Client: How does a nanobody grip a site where a greasy helix face adjoins a loop bearing both positive and negative charges? The target is a bacterial helix-hairpin-helix protein.

Target sequence: MTESNAAQTGEGFPKTGAPALRALLGAGYTELSQLTSVSEKELAKLHGMGPKALRILREALAERGLTFAEK

Starting nanobody: QVQLVESGGGLVQAGGSLKVSCAASGRTSNIDIRAWFRQAPGKEREFVSGITWNGSEFYADSVKGRFTISRDNTKNTVSLQMDSLKPEDTAVYYCAAAMEEYDPYTPTKLRMYWGQGTQVTVSS

Computed backbone of the complex, before any changes:
Amino acid sequence: MTESNAAQTGEGFPKTGAPALRALLGAGYTELSQLTSVSEKELAKLHGMGPKALRILREALAERGLTFAEK
Amino acid sequence: QVQLVESGGGLVQAGGSLKVSCAASGRTSNIDIRAWFRQAPGKEREFVSGITWNGSEFYADSVKGRFTISRDNTKNTVSLQMDSLKPEDTAVYYCAAAMEEYDPYTPTKLRMYWGQGTQVTVSS
Repeated sequence: MTESNAAQTGEGFPKTGAPALRALLGAGYTELSQLTSVSEKELAKLHGMGPKALRILREALAERGLTFAEK
Repeated sequence: QVQLVESGGGLVQAGGSLKVSCAASGRTSNIDIRAWFRQAPGKEREFVSGITWNGSEFYADSVKGRFTISRDNTKNTVSLQMDSLKPEDTAVYYCAAAMEEYDPYTPTKLRMYWGQGTQVTVSS
């Protein structure tokens, strides 16, 4: 069973804990790559998005050559 | 795989109530969150409500106090009771599940699965 192209991009979120997942979904984010359109500073304002969750997301993006948006 | 099927949509007058339901079948043991999103014509899909595996409920500000999410684990069904409906609530309502996916080389990840949607129309 192969999923070409999809297996290298468009992945779901790493496990960040329930509060951060609720924050991501509540803000309308459903895939990891969508976070390149929001700054880490803006994401940090979401209730439930703590420093540990932000580090997990940042590392997940970096593993794929991606980053949060600037600002 | 999980299959999600919405039901219960329809036409209702402003101020009225409607309940939409989402039955899950297939592989359901890995679901961390069940949620509702909606999409009005010409707009982006937006979050409405969610419920975690342990029962914590959360809502978009625009629906707090009017909508109630609930879960029946014996039927694998999640429902959204919508009261005090407004014309701006008109949309296709999609249920979704955030499911754990395992990979032997990376930490477990969450992926969203979606139903086909049910239309809710609120007339003034």

Consultant: It has to bury nonpolar surface while giving polar groups partners. Initially, binder Phe47 lies against target Leu25 and Gly26, binder Phe37 and Trp114 meet target Thr30, and binder Glu100 forms a salt bridge with target Lys15. Every structure and outcome here is computed, not measured. Numbering is sequential along each chain, without an antibody scheme, and each step is compared with the incumbent, the best design so far.

Client: Take Ile33Pro, Thr52Val, Thr108Val and Leu110Asp. Ile33 in CDR1 touches target Leu21 and Leu25, and Thr52 in CDR2 meets target Arg22. In CDR3, Thr108 touches target Lys15, while Leu110 contacts target Leu21 and hydrogen-bonds, backbone to backbone, with target Phe13.

Consultant: This step is far inferior by the score, with no reliable placement on the target. Proline may distort CDR1, and aspartate may be costly beside a leucine.

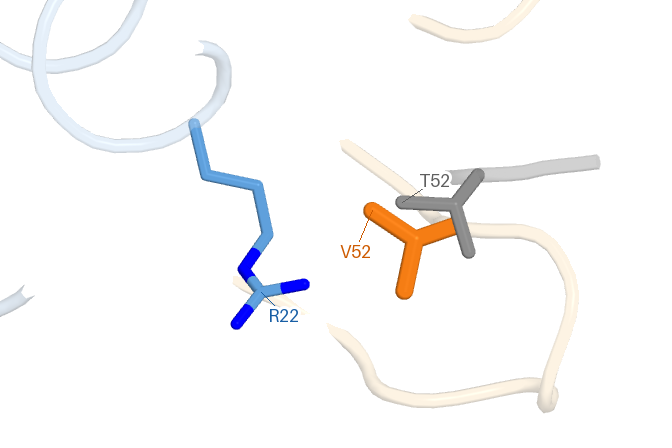
Thr52Val near target Arg22, with the variant laid onto the earlier pose; old side chains are gray, new ones orange and target residues blue. Only one of the repeated predictions is pictured each time, with dashes for its possible hydrogen bonds; the discussion ignores those that don't recur across predictions.

Client: What about Ile33Lys, Phe58Gly and Leu110Phe? Ile33 and Leu110 share target Leu21, and Phe58 in CDR2 rests against target Arg22.

Consultant: By the score, it is greatly inferior, and its pose is uncertain. Putting a charge among leucines or removing the ring at 58 could each hurt, so Phe110 cannot be judged separately.

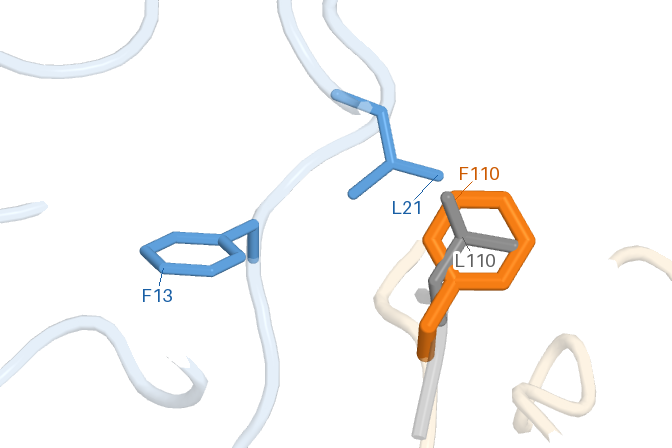
Leu110Phe with target Phe13 and Leu21.

Client: And Glu57Thr with Leu110Tyr? Glu57 in CDR2 has no persistent contact, while Leu110 meets target Phe13 and Leu21.

Consultant: The pair is far superior by the score and becomes the incumbent. In a shifted pose, Tyr110 keeps the backbone bond, lies against target Phe13, Pro14, Lys15 and Leu21, and hydrogen-bonds to target Gly17's backbone. Binder Ile33 also gains target Arg22. A ring with a polar tip plausibly suits this junction of loop and helix, though neither substitution is tested alone.

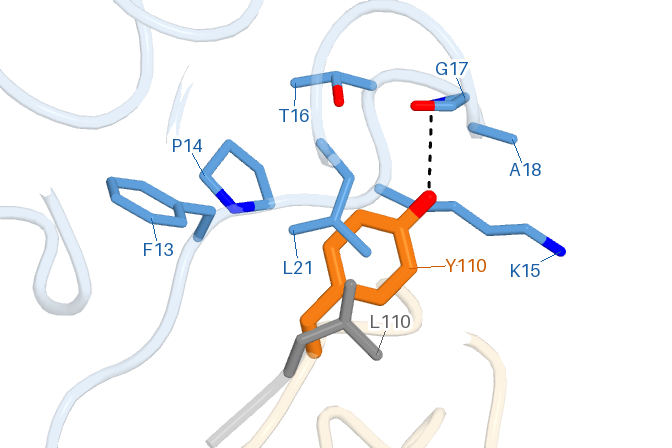
Leu110Tyr with target Phe13 through Ala18 and Leu21.

Client: Consider Phe58Glu, Lys109Trp and Tyr110Gln. Phe58 touches target Arg22, Lys109 in CDR3 now pairs with target Glu11, and Tyr110 spans loop and helix.

Consultant: That is inferior by the score. Trp109 spreads over target Glu11 through Pro14, Leu32 and Arg64, and new backbone bonds form nearby. However, Glu58 only grazes target Arg22, and Gln110 loses the bond to target Gly17. Removing the rings at 58 and 110 may outweigh the gains.

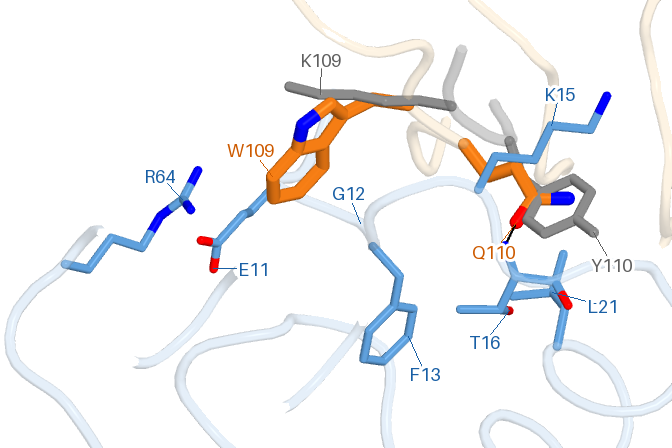
Tyr110Gln and Lys109Trp near target Glu11, Phe13, Lys15, Leu21 and Arg64.

Client: How do Ile33Leu, Thr52Asn, Phe58Leu and Thr108Phe fare? Ile33 and Phe58 sit on the target helix, Thr52 grazes its Arg22, and Thr108 touches target Lys15.

Consultant: They come out far inferior by the score. No dependable pose emerges, so contacts cannot explain the loss.

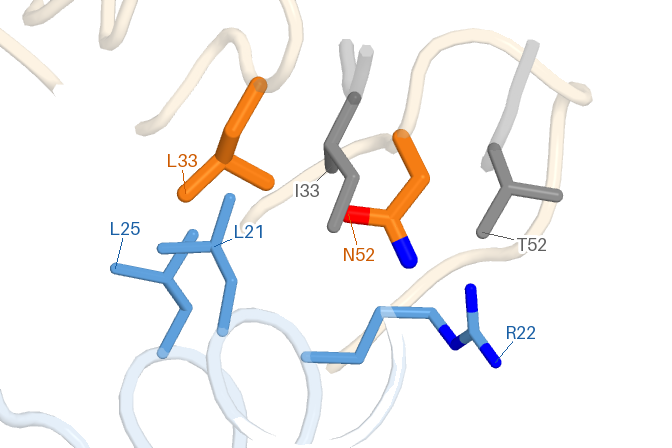
Ile33Leu and Thr52Asn with target Leu21, Arg22 and Leu25.

Client: What of Ile33Trp, Ala98Met, Tyr110Trp and Met112Tyr? Ile33 covers the helix leucines, Ala98 in CDR3 skims them, Tyr110 bonds to the target loop, and Met112 touches target Leu25 and Thr30.

Consultant: The score rates this far inferior. The binder shifts, with Met98, Trp110 and Tyr112 all engaging target Gly12. Position 110 loses target Gly17 and Leu21, binder Phe47 leaves target Gly26, and binder Trp114 leaves target Thr30. The combined bulk probably displaces the nanobody.

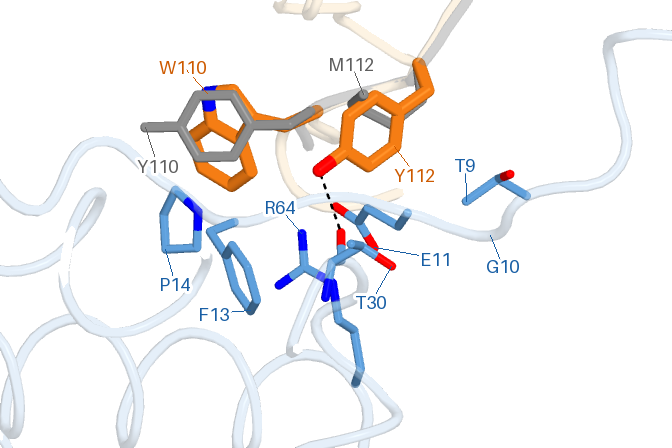
Tyr110Trp and Met112Tyr near target Thr9, Glu11, Phe13 and Thr30, with the old binder laid onto the new pose.

Client: Suppose the step is Ile33Leu with Thr52Val. Ile33 contacts target Leu21, Arg22 and Leu25, and Thr52 hardly reaches that arginine.

Consultant: It is about level by the score, so the incumbent stays. Leu33 keeps the same partners and Val52 settles against target Arg22, while binder Met112 loses target Thr30. Both substitutions appear in earlier losses, which suggests their companions matter more there.

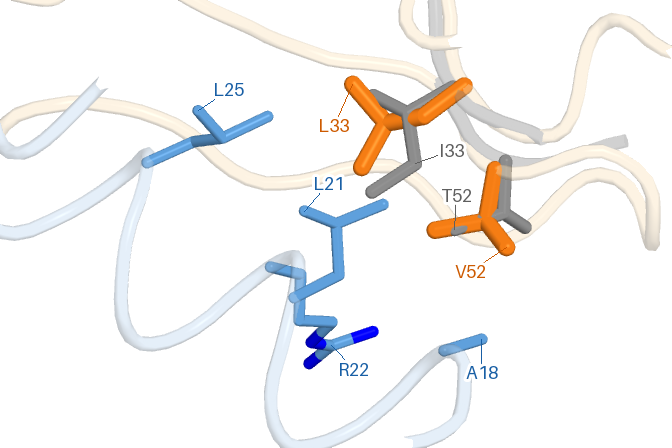
Ile33Leu and Thr52Val near target Leu21, Arg22 and Leu25, with the old binder laid onto the new pose.

Client: Within CDR3, what about Pro107Arg, Thr108Glu, Lys109Ile and Met112Val? Pro107 has no stable partner, Thr108 touches target Lys15, Lys109 pairs with target Glu11, and Met112 meets target Leu25 and Thr30.

Consultant: This set is superior by the score, and all four carry forward. Glu108 forms a salt bridge with target Lys15, Ile109 trades its charge pairing for target Phe13, and Val112 keeps only target Thr30. Arg107 stays free, and binder Ala98 gains target Leu21. Charge matching and nonpolar burial may both help, but their shares are unknown.

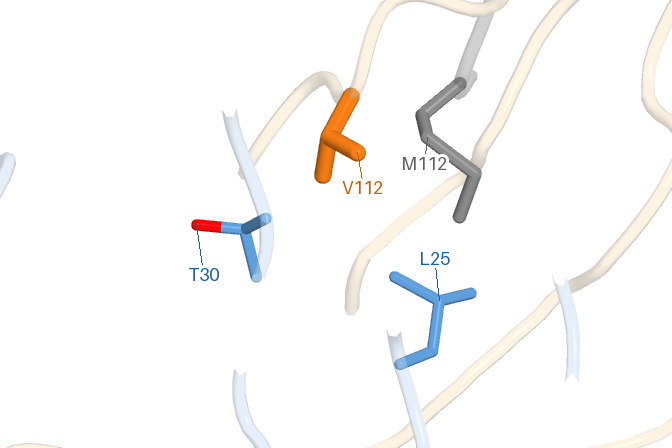
Met112Val with target Leu25 and Thr30.

Client: Then Glu108Met, Tyr110Met and Val112Pro? The current residues respectively engage target Lys15, the junction of loop and helix, and target Thr30.

Consultant: The result is greatly inferior by the score and cannot be placed with confidence. It removes a carboxylate, an aromatic hydroxyl and a backbone NH, any of which might matter.

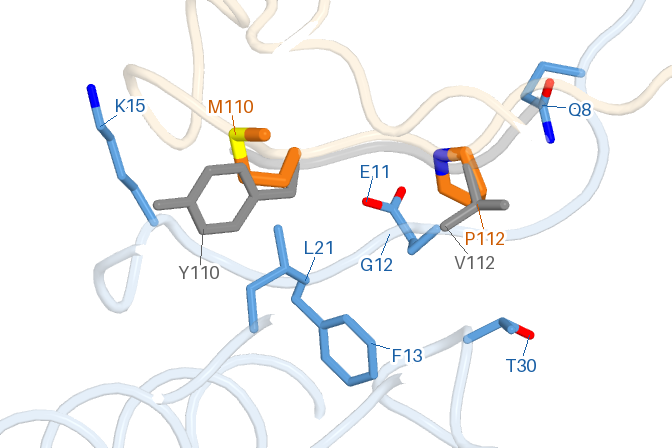
Tyr110Met and Val112Pro near target Phe13, Lys15, Leu21 and Thr30.

Client: How about Thr106Gly, Glu108Ile, Ile109Val and Val112Met? Thr106 brushes target Arg64, and the others contact target Lys15, Phe13 and Thr30, respectively.

Consultant: The score is essentially unchanged, and nothing is kept. Ile108 swaps the salt bridge for a backbone bond with target Lys15, and Val109 only skims the loop. Met112 regains target Leu25, and binder Arg107 pairs with target Glu63. Gains and losses seem to cancel.

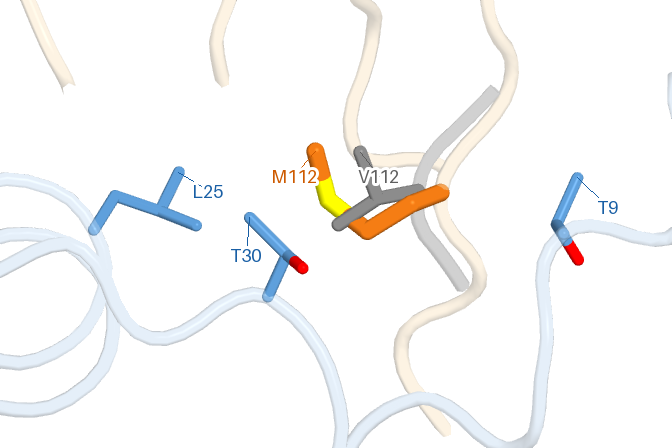
Val112Met with target Thr9, Leu25 and Thr30.

Client: And Tyr110Asp with Tyr113Pro? Tyr110 touches target Phe13, Lys15, Gly17 and Leu21, while Tyr113 in CDR3 has no lasting contact.

Consultant: By the score, the pair is far inferior. Asp110 loses target Gly17 and pairs with target Lys15, while binder Glu108 loses its own bridge. Pro113 brushes target Ala7 through Thr9. The ring seems to be sacrificed merely to relocate a salt bridge, although proline may also strain the backbone.

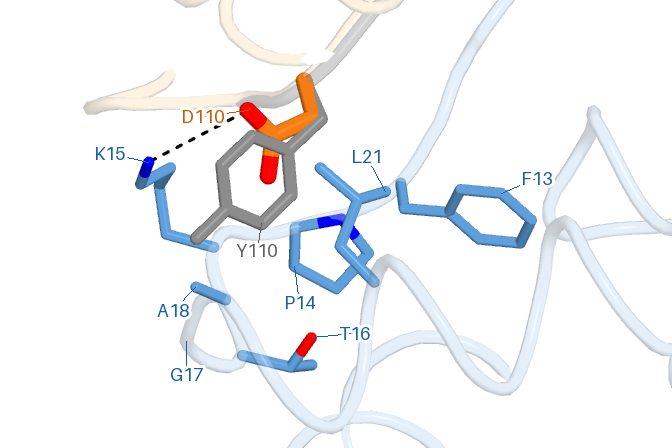
Tyr110Asp with target Phe13 through Ala18 and Leu21.

Client: Take Phe58Met, Ile109Thr, Tyr110Pro and Arg111Ser. Phe58 meets target Arg22 and Gly26, Ile109 and Tyr110 share target Phe13, and Arg111 bonds to target Gly10's backbone.

Consultant: This step proves far inferior by the score, with no trustworthy pose. Proline lacks both tyrosine's reach and a backbone NH, so it could disrupt pairing with the target loop, but it is only one suspect.

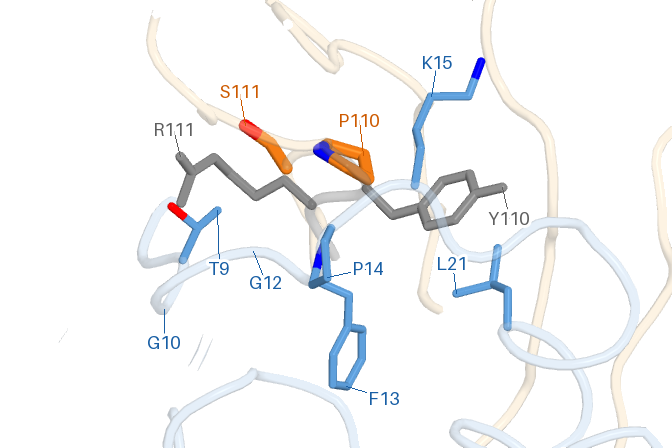
Tyr110Pro and Arg111Ser near target Gly10, Phe13, Lys15 and Leu21, with the variant laid onto the earlier pose.

Client: What happens with Asp32Tyr, Ala98Tyr and Ile109Val? Asp32 in CDR1 grazes target Leu21, Ala98 rests on it, and Ile109 touches target Phe13.

Consultant: They roughly tie by the score, leaving the incumbent in place. Tyr32 and Tyr98 both cover target Leu21 and bond to the backbones of target Ala18 and Thr30, respectively. Meanwhile, binder Val109 and Tyr110 pack less against target Phe13, and binder Ile33 leaves target Arg22. The new contacts may simply replace old ones.

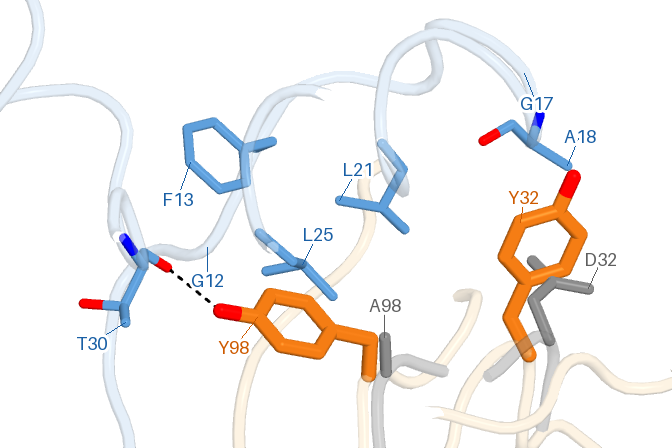
Ala98Tyr and Asp32Tyr near target Phe13, Ala18, Leu21, Leu25 and Thr30.

Client: What about Asp32Val, Arg34Ser and Glu101Ile? Asp32 scarcely reaches target Leu21, and neither Arg34 in CDR1 nor Glu101 in CDR3 has a regular target partner.

Consultant: The score ranks this step superior, making it the incumbent. The pose shifts, Val32 rests against target Leu21, and binder Arg111 loses its bond to target Gly10. Ser34 and Ile101 make no lasting contact. Replacing a charge beside leucine with a nonpolar group is a plausible benefit, though the other substitutions could act indirectly.

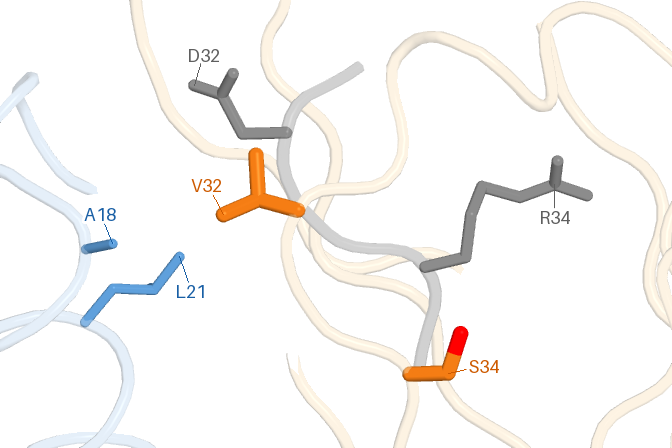
Asp32Val and Arg34Ser with target Ala18 and Leu21.

Client: And Thr28Ile in CDR1 with Tyr105Arg in CDR3? Neither old residue consistently touches the target.

Consultant: They are comparable by the score and are not adopted. Neither new residue engages the target, which probably explains it.

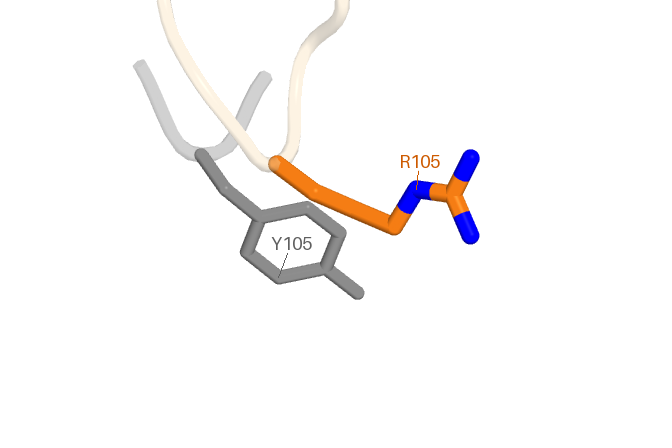
Tyr105Arg, with the old binder laid onto the new pose and no target residue close enough to draw.

Client: Suppose Tyr105Arg comes with Trp53Ser in CDR2, where the tryptophan also lacks a stable contact.

Consultant: The score hardly moves, and the incumbent stands. Neither replacement finds a steady partner, so these rings appear dispensable for the modelled interface.

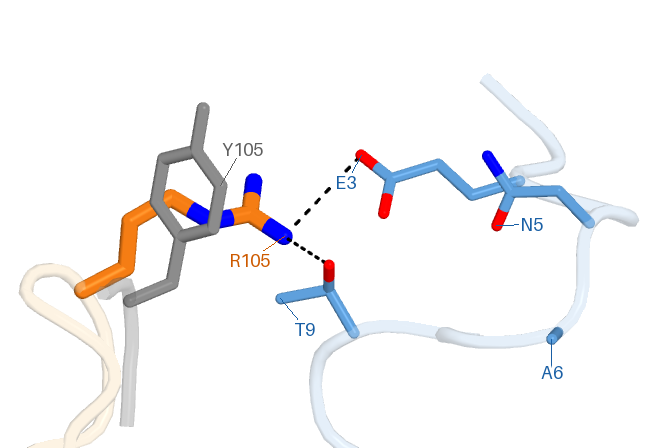
Tyr105Arg with target Glu3, Asn5, Ala6 and Thr9.

Client: Consider Ile33Val, Ile109Trp, Tyr110Ile and Arg111Tyr. Ile33 lies on the helix, Ile109 now skims target Gly12 and Phe13, Tyr110 fills the junction, and Arg111 pairs with target Glu11.

Consultant: That combination is inferior by the score. In a shifted pose, Trp109 contacts target Glu11 through Pro14 and Leu32. However, Ile110 loses target Lys15 and Gly17, Val33 loses target Arg22, and Tyr111 forms no salt bridge. Again, tryptophan at 109 apparently cannot offset the losses around it.

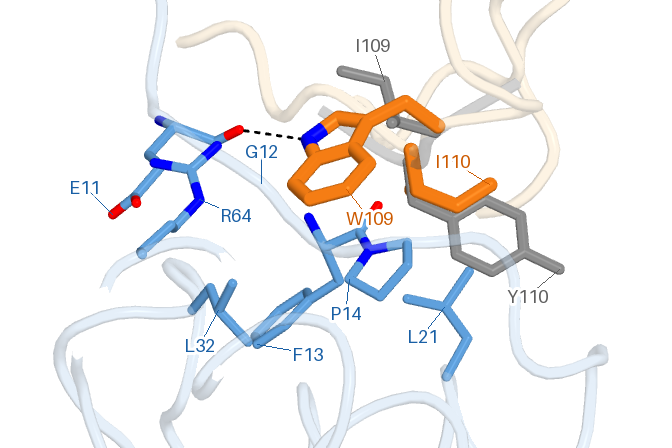
Tyr110Ile and Ile109Trp near target Glu11 through Pro14, Leu21 and Leu32.

Client: How do Thr28Ile, Asn30Ser and Tyr105Arg fare? None of these CDR1 and CDR3 residues holds a target contact.

Consultant: They are about even by the score and do not carry forward. The pose shifts and binder Ala98 leaves target Leu21, but the new side chains stay unengaged, consistent with little effect.

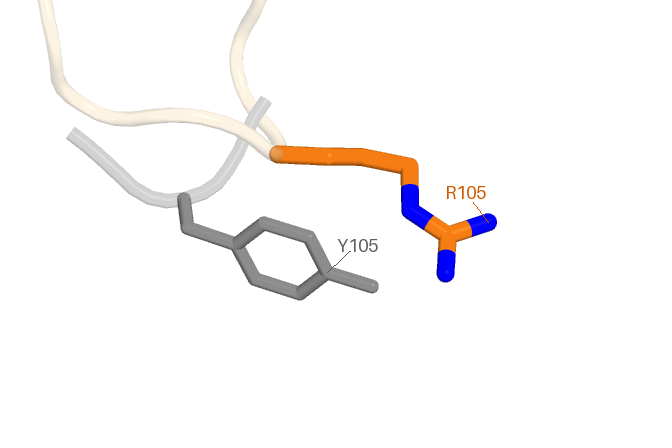
Tyr105Arg, with the old binder laid onto the new pose and no target residue within drawing range.

Client: What of Phe58Ile, Tyr105Phe, Ile109Val and Tyr110Trp? Phe58 meets target Arg22, Tyr105 is free, Ile109 brushes the loop, and Tyr110 bonds to target Phe13 and Gly17.

Consultant: By the score, this is far inferior. The pose shifts, though positions 58, 105 and 109 keep similar roles. Trp110 retains the backbone pairing and touches target Lys15 through Gly17 and Leu21, but loses the hydrogen bond to that glycine. Tyrosine's shape and hydroxyl may therefore matter more than ring size, though other substitutions accompany the change.

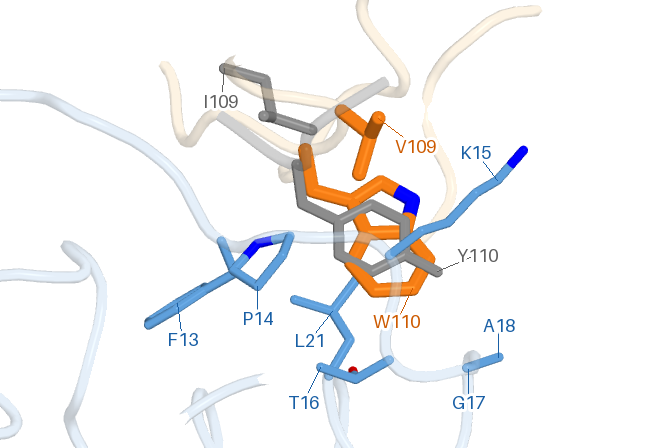
Tyr110Trp and Ile109Val with target Phe13 through Ala18 and Leu21.

Client: Which design is best overall?

Consultant: The one carrying Asp32Val, Arg34Ser, Glu57Thr, Glu101Ile, Pro107Arg, Thr108Glu, Lys109Ile, Leu110Tyr and Met112Val. It is far superior to the start by the score, and its interface is confidently predicted.

Final sequence: QVQLVESGGGLVQAGGSLKVSCAASGRTSNIVISAWFRQAPGKEREFVSGITWNGSTFYADSVKGRFTISRDNTKNTVSLQMDSLKPEDTAVYYCAAAMEIYDPYTREIYRVYWGQGTQVTVSS

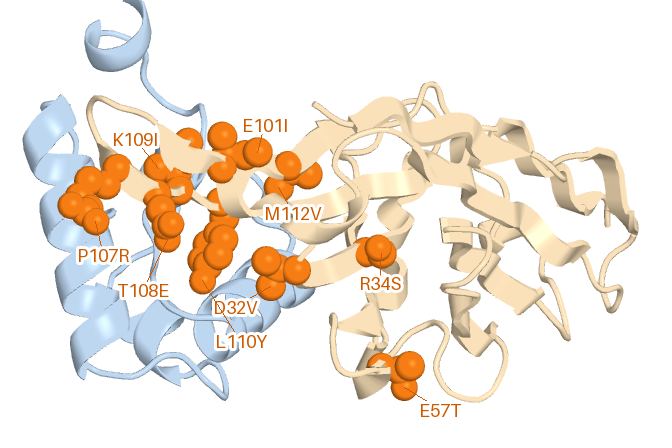
The final complex, with the target pale blue, the binder pale orange and side chains that differ from the start as orange spheres.

Client: So what does this target want from a binder?

Consultant: The predictions favor tyrosine at binder position 110, pairing its backbone with target Phe13, covering target Lys15 and Leu21, and hydrogen-bonding to target Gly17. Every step that replaces it is inferior, although none changes it alone.

On the helix, they favor modest aliphatic side chains: valine at 32 and isoleucine or leucine at 33, with binder Ala98 also meeting target Leu21. Binder rings Phe58 and Phe47 lie against target Arg22 and Leu25, respectively, while binder Phe37, Val112 and Trp114 gather around target Thr30. The framework contacts are never varied, so their importance is untested.

Along the loop, the favored design matches charges, with binder Glu100 and Glu108 on target Lys15 and binder Arg111 on target Glu11, though one tied variant does without Glu108.

The predictions argue against combinations that put charge or proline at 33 or 110, remove the ring at 58, or enlarge many central residues at once. The substitutions tried at 28, 30, 53 and 105 offer little, and extra contacts do not raise predicted affinity here when they cost tyrosine its place.